Student: The target is an XRE-family helix-turn-helix transcriptional regulator from Sphingobacteriaceae: MAAIEQYVIDFVIKLRDKHNLNQEDIATILGVKRTFITNVESAKNRAKYNLSHIDKLADHFGISPKDFLPEKSLIKE

The starting minibinder, 89 residues long, is: SKKTITEVLQELLEEIIQFIPDGDDDGDDDGDDTQNGNKVSDADILSLLNLVINTGNEDAKKKLAEMVKKSDPETQKVVAKMVKDALKS

Predicted structure:
């Protein structure tokens, strides 16, 4: 799995924790089943957030979808 | 001597805006390419976008623009929003 995808997943975990929300709350915001969120957050990363999901979360929490990206490049050289 | 990150992002935004249907797209929307084997990966879009925002890499900009052109209108709109926000819109 790409480092950027894992960064987004971790960001959402931190974001929902900051707001005292759980996986089911995120599923409701996105209009998906809770099992989708479970699969995204699992160590196997069976599912991934897409750009539409990022946009919806950003809108819900009043932040920019750009905020889901790292402030510095994740390029390993 | 070289283009700044801001200049690269401005060029990228101008290209992407031309793809977005809500911007008064008078071309035919041919959606038959949305499910073929050329589907664009959101991971690749995010990685290239992050690279362009942080470094201004022109090769990444060109690749990103090509990938966004092939993407859903929803993806195109979100990428445009992210580029606008990177420009401190």
């Amino acid at each position: 799995m790409a480092a950027i995808e894992q960064y987004v997943i971790d960001f959402v975990i931190k974001l929902r924790d900051k707001h005292n929300l759980n996986q089911e709350d995120i599923a409701t915001i996105l209009g998906v089943k809770r099992t989708f969120i479970t699969n995204v957050e699992s160590a196997k990363n069976r599912a991934k957030y897409n750009l539409s999901h990022i946009d919806k979360l950003a809108d819900h929490f009043g932040i920019s979808p750009k905020d889901f990206l790292p402030e510095k490049s994740l390029i390993k050289e | 001597s070289k283009k700044t990150i801001t200049e690269v992002l401005q060029e990228l935004l101008e290209e992407i805006i031309q793809f977005i249907p809500d911007g008064d797209d008078d071309g035919d929307d041919d959606g038959d390419d949305t499910q073929n084997g050329n589907k664009v990966s959101d991971a690749d879009i995010l990685s290239l976008l992050n690279l362009v925002i942080n470094t201004g890499n022109e090769d990444a900009k060109k690749k990103l623009a090509e990938m966004v052109k092939k993407s859903d209108p929803e993806t195109q709109k979100v990428v445009a929003k992210m580029v606008k926000d990177a420009l401190k819109s």

Where do they meet?

Tutor: Binder helices 2 and 4 cover the target's hydrophobic Ile4, Leu51, Ile54 and Leu69, with Asp55, Ser64, Lys66 and a loop from Pro70 onward nearby. Every structure and outcome here is a computer prediction, with no measurement behind it. The best design so far serves as the template for each mutant.

Student: Is p.Lys81Leu harmful or helpful to the complex?

Tutor: Harmful, by prediction. In binder helix 4, Lys81 forms a salt bridge with target Asp55 and rests against target Pro65. Leucine keeps only the proline contact, so the missing charge pair probably explains the loss.

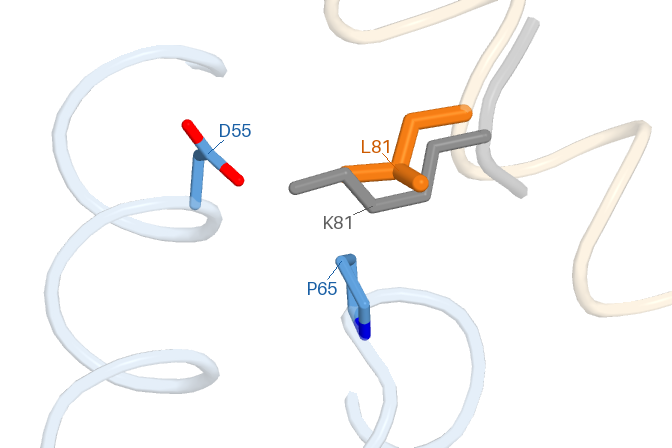
The binder's p.Lys81Leu beside target Asp55 and Pro65, with the old side chain gray, the new one orange and target residues blue. Throughout, dashed lines are the polar contacts of just the one model drawn; the text goes by what most predictions agree on, which may be fewer bonds.

Student: How would p.Leu46Met/p.Val78Ile change the interaction?

Tutor: It is predicted to strengthen it, and this becomes the template. Position 46, in helix 2, still touches target Ile4, Leu51, Ile54 and Leu69; position 78, in helix 4, still touches target Leu51 and Asp55. Flexible methionine or larger isoleucine may fit more snugly, but their contributions can't be separated.

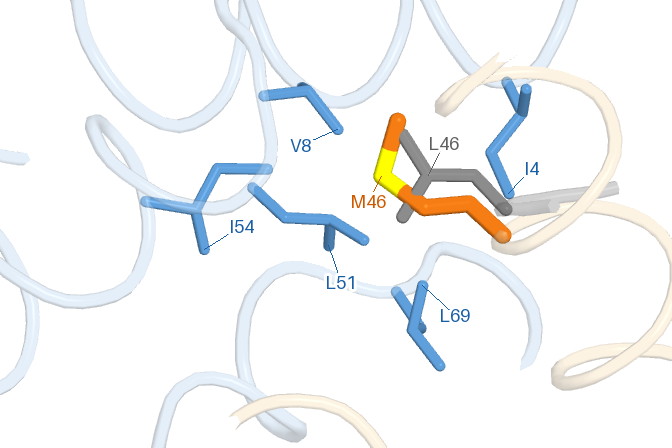
The p.Leu46Met edit among target Ile4, Val8, Leu51, Ile54 and Leu69.

Student: Quick check on p.Ile78Asn/p.Asp85Ile: gain, loss or wash?

Tutor: A large predicted loss, with no reliable placement of the binder. Asparagine puts a polar group where Ile78 covers target Leu51, and isoleucine cannot make Asp85's hydrogen bond to target Ser64. Either could be responsible.

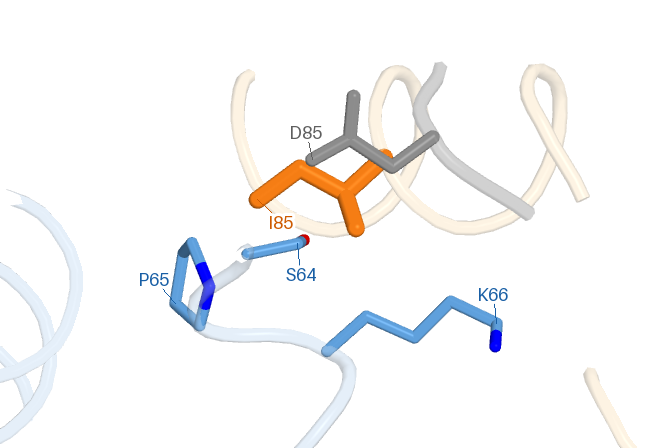
The p.Asp85Ile edit, overlaid on the template's pose, near target Ser64, Pro65 and Lys66.

Student: What verdict would you give p.Leu51His?

Tutor: Favourable; predicted binding goes up, and the edit is kept. The binder's Leu51, in helix 2, has no stable partner. Histidine hydrogen-bonds to target Ser73 and lies against Ile75, so its polar ring seems suited to this mixed stretch of loop. Binder Asn50 also gains a hydrogen bond to the target's Lys72 backbone.

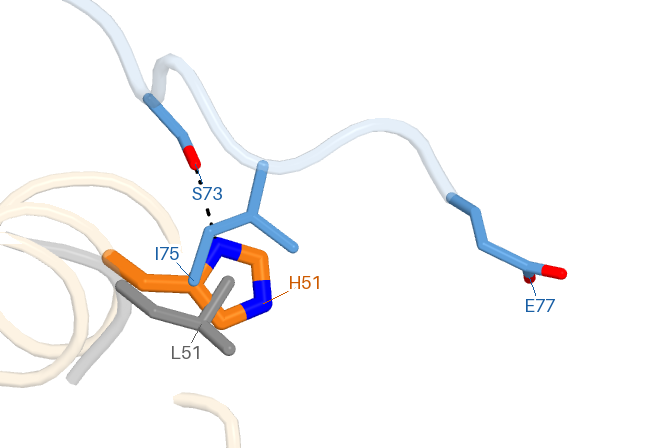
The p.Leu51His edit near target Ser73, Ile75 and Glu77.

Student: Following p.Glu14Lys, how does the binder compare with the template?

Tutor: It is expected to bind comparably, so the template stays. Neither side chain at this helix 1 position holds a contact with the target, which likely explains why reversing the charge matters little.

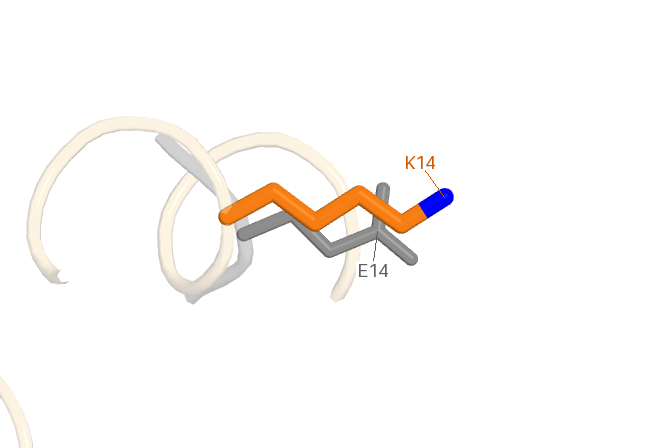
The p.Glu14Lys edit, with no target residue close enough to draw.

Student: And p.Ile53Tyr: tighter, looser or the same?

Tutor: Looser, in the prediction. Ile53, in helix 2, only grazes target Lys66 and Leu69, while tyrosine presses against both. Some contacts appear elsewhere, but binder Leu49, Asn50 and Lys81 lose their packing with target Leu69, Pro70 and Pro65, respectively. The ring may nudge its neighbours out of place.

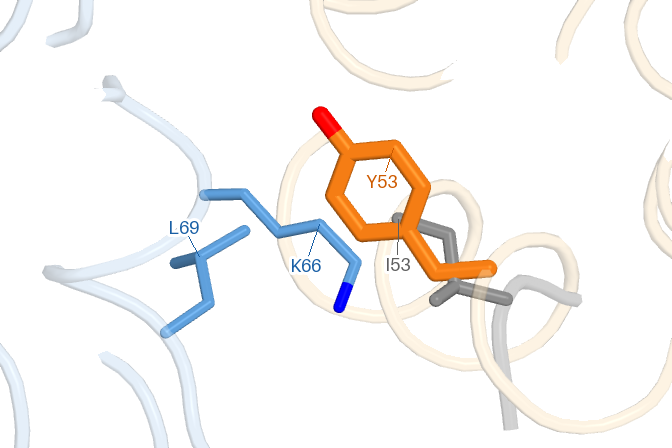
The p.Ile53Tyr edit beside target Lys66 and Leu69.

Student: Does p.Ser47Leu harm or help?

Tutor: It is predicted to help, and it joins the template. Both residues at this helix 2 position touch target Ile75, but leucine plausibly buries more of that greasy side chain. Binder Asn54 also picks up target Ser73, while Met46 loses target Ile4.

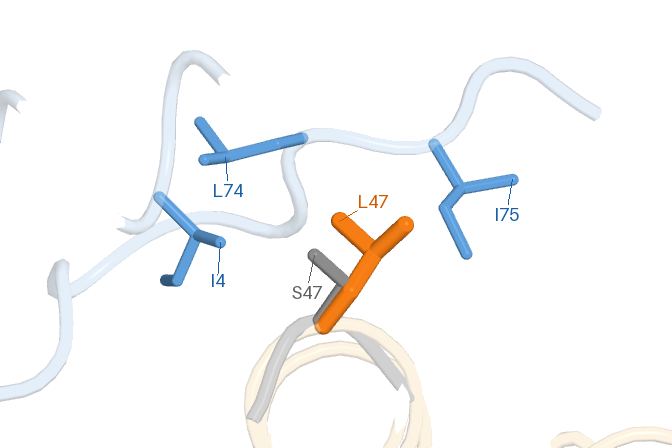
The p.Ser47Leu edit near target Ile4, Leu74 and Ile75.

Student: What would p.Asp42Asn do to the interaction?

Tutor: It would weaken it greatly, as modelled. Asp42, in helix 2, sits against target Asn50 and Leu51 and hydrogen-bonds to the latter's backbone. Asparagine holds none of these, and binder Met46 loses target Ile54. The two side chains are similar in size, which suggests that the charged carboxylate is the better partner for that backbone.

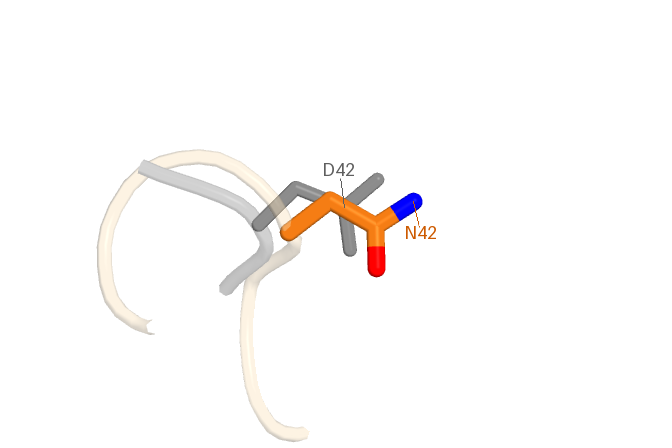
The p.Asp42Asn edit, with the earlier binder overlaid on the new pose and no target residue close enough to draw.

Student: Is p.Met46Glu/p.His51Ala a gain, a loss or a wash?

Tutor: A heavy computed loss, leaving the binding arrangement uncertain. Glutamate brings charge to where Met46 meets target Leu51, Ile54 and Leu69, while alanine removes the ring that reaches target Ser73 and Ile75. Both look costly, but neither is isolated.

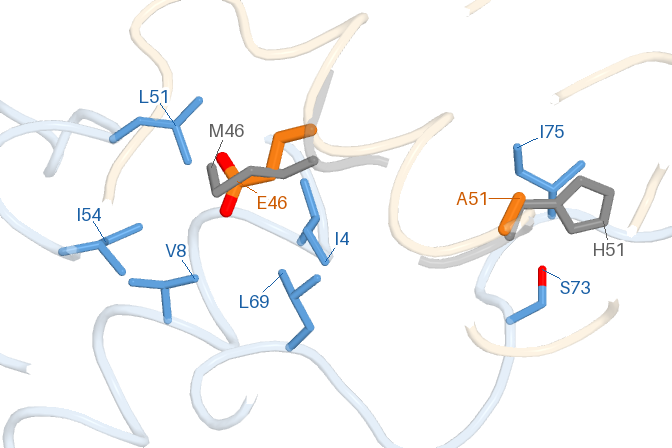
The p.Met46Glu/p.His51Ala edits, overlaid on the template's pose, near target Leu51, Ile54, Leu69, Ser73 and Ile75.

Student: Your verdict on p.Leu47Trp?

Tutor: Strongly unfavourable; predicted binding falls a long way. Leucine touches target Ile75, and tryptophan adds target Ala3, Ile4 and Leu74. The extra contacts don't explain the drop, though the ring may be too bulky to settle well.

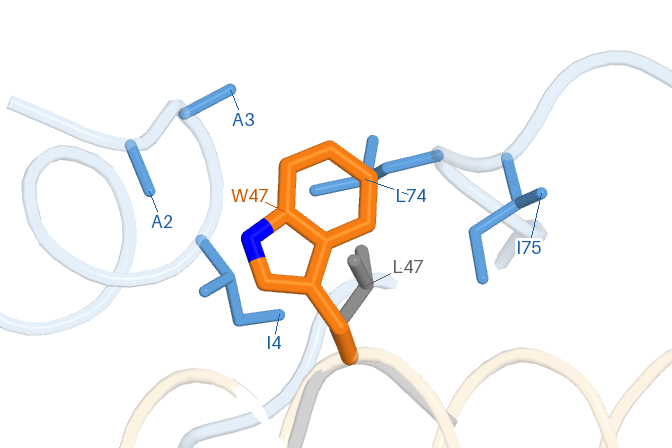
The p.Leu47Trp edit among target Ala2, Ala3, Ile4, Leu74 and Ile75.

Student: How does p.Asn54Phe compare with the template?

Tutor: Predicted binding is comparable, and Asn54 stays. In helix 2, it lies against target Lys72 and Ser73; phenylalanine meets target Glu71 and Lys72 instead. These polar loop residues probably offer a hydrophobic ring little reward.

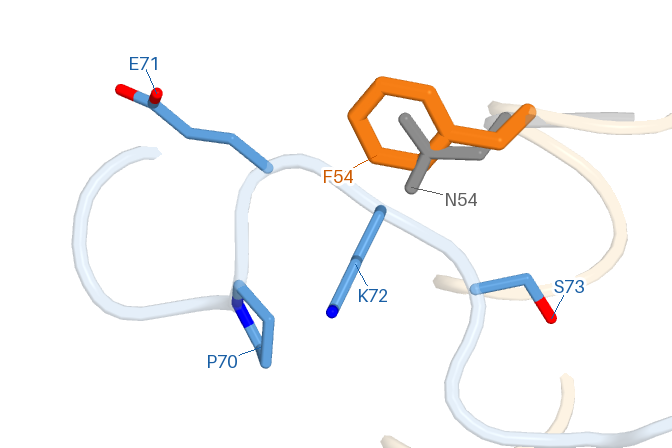
The p.Asn54Phe edit beside target Pro70, Glu71, Lys72 and Ser73.

Student: Tighter, looser or the same with p.Met46Tyr?

Tutor: Far looser, by prediction, and no dependable pose emerges. The hydrophobic patch of target Leu51, Ile54 and Leu69 accepts leucine or methionine, so a rigid ring tipped with a hydroxyl may be too large or too polar.

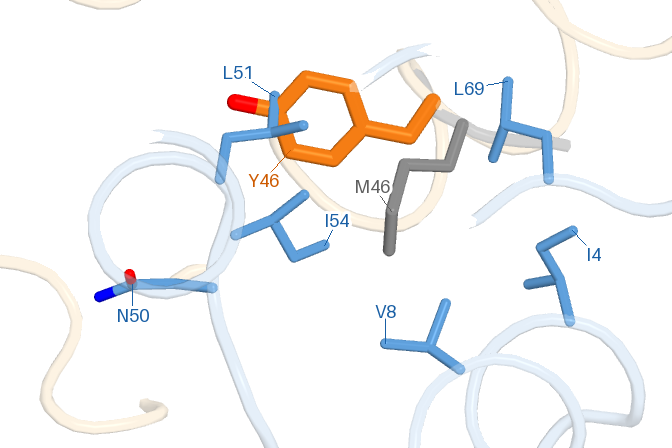
The p.Met46Tyr edit, overlaid on the template's pose, near target Ile4, Leu51, Ile54 and Leu69.

Student: Is p.Asp85Pro harmful or helpful?

Tutor: Very harmful, as computed. Asp85's hydrogen bond and packing with target Ser64 disappear, and binder Lys81 loses target Pro65. Proline may also distort helix 4, so the lost bond need not be the whole cause.

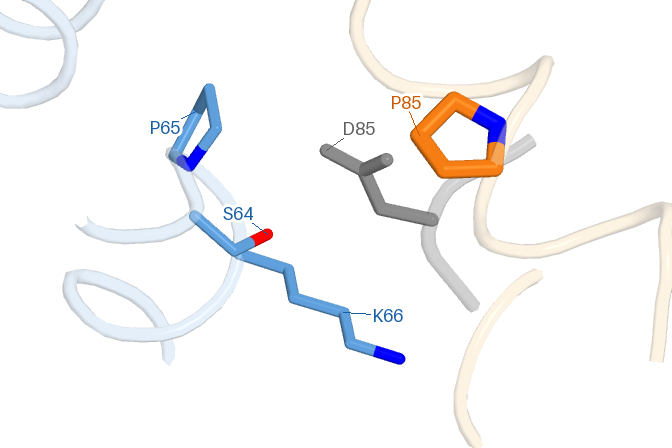
The p.Asp85Pro edit near target Ser64, Pro65 and Lys66.

Student: How would p.Leu48Tyr affect the interaction?

Tutor: It likely wouldn't change it, according to the prediction, and it isn't kept. Leu48, in helix 2, just brushes target Ile75. Tyrosine makes fuller contact, but binder Leu47 and His51 already touch that residue, perhaps leaving little to gain.

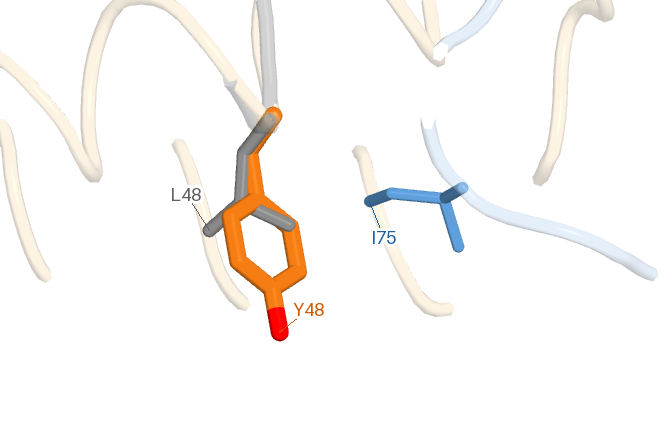
The p.Leu48Tyr edit beside target Ile75.

Student: Gain, loss or wash for p.His51Tyr?

Tutor: A predicted loss. Tyrosine keeps target Ile75 but trades histidine's hydrogen bond with target Ser73 for one with target Glu77. Since leucine also lacks the Ser73 bond and does worse than histidine, that particular partner seems to matter.

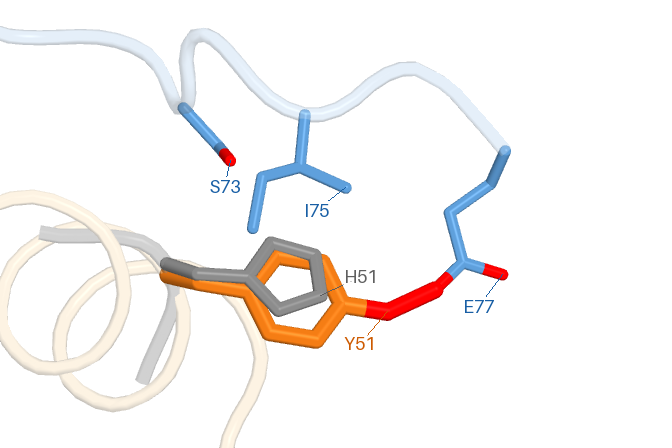
The p.His51Tyr edit near target Ser73, Ile75 and Glu77.

Student: What is the verdict on p.Ile45Gln/p.Leu49Asp?

Tutor: Very unfavourable; predicted binding drops sharply, with no trustworthy pose. In helix 2, Ile45 skims target Leu51 and Leu49 rests on target Leu69. Polar replacements would suit neither leucine, and burying aspartate is usually expensive, but the blame can't be divided.

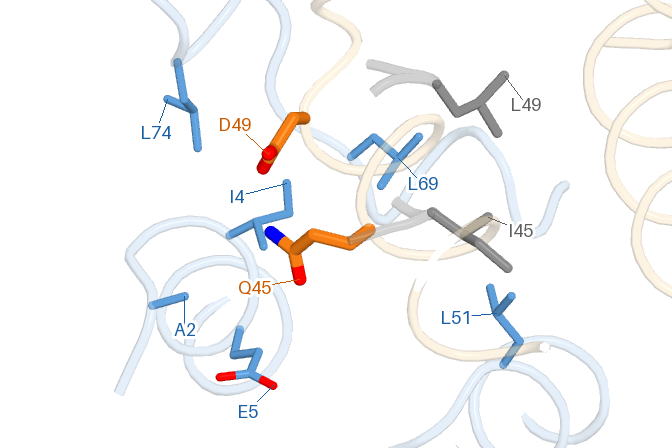
The p.Ile45Gln/p.Leu49Asp edits, overlaid on the template's pose, near target Ile4, Leu51, Leu69 and Leu74.

Student: Which design is best overall?

Tutor: The one carrying p.Leu46Met/p.Ser47Leu/p.Leu51His/p.Val78Ile. It is predicted to bind far better than the start, with a confidently modelled interface: SKKTITEVLQELLEEIIQFIPDGDDDGDDDGDDTQNGNKVSDADIMLLLNHVINTGNEDAKKKLAEMVKKSDPETQKIVAKMVKDALKS

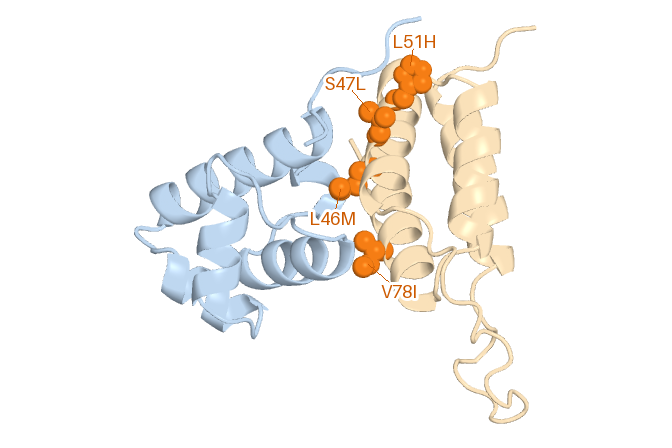
The final complex, with the target pale blue, the binder pale orange and side chains that differ from the start as orange spheres.

Student: So what does this target want from a binder?

Tutor: The predictions favour non-aromatic hydrophobic side chains over target Leu51, Ile54 and Leu69, supplied by binder Met46, Leu49, Ile78 and Met82, plus Leu47 against target Ile75. Around these they favour specific polar partners: binder Asp42 for the target's Leu51 backbone, His51 for target Ser73, Lys81 for target Asp55 and Asp85 for target Ser64. Binder Asn50 also holds the target loop's backbone, though no edit tests it.

They disfavour large aromatics at binder positions 46, 47 and 53, tyrosine at 51, proline at 85 and loss of the charges at 42 and 81. Polar residues over the hydrophobic patch also look risky, though that evidence comes from paired edits. Extra contacts alone don't ensure better predicted binding.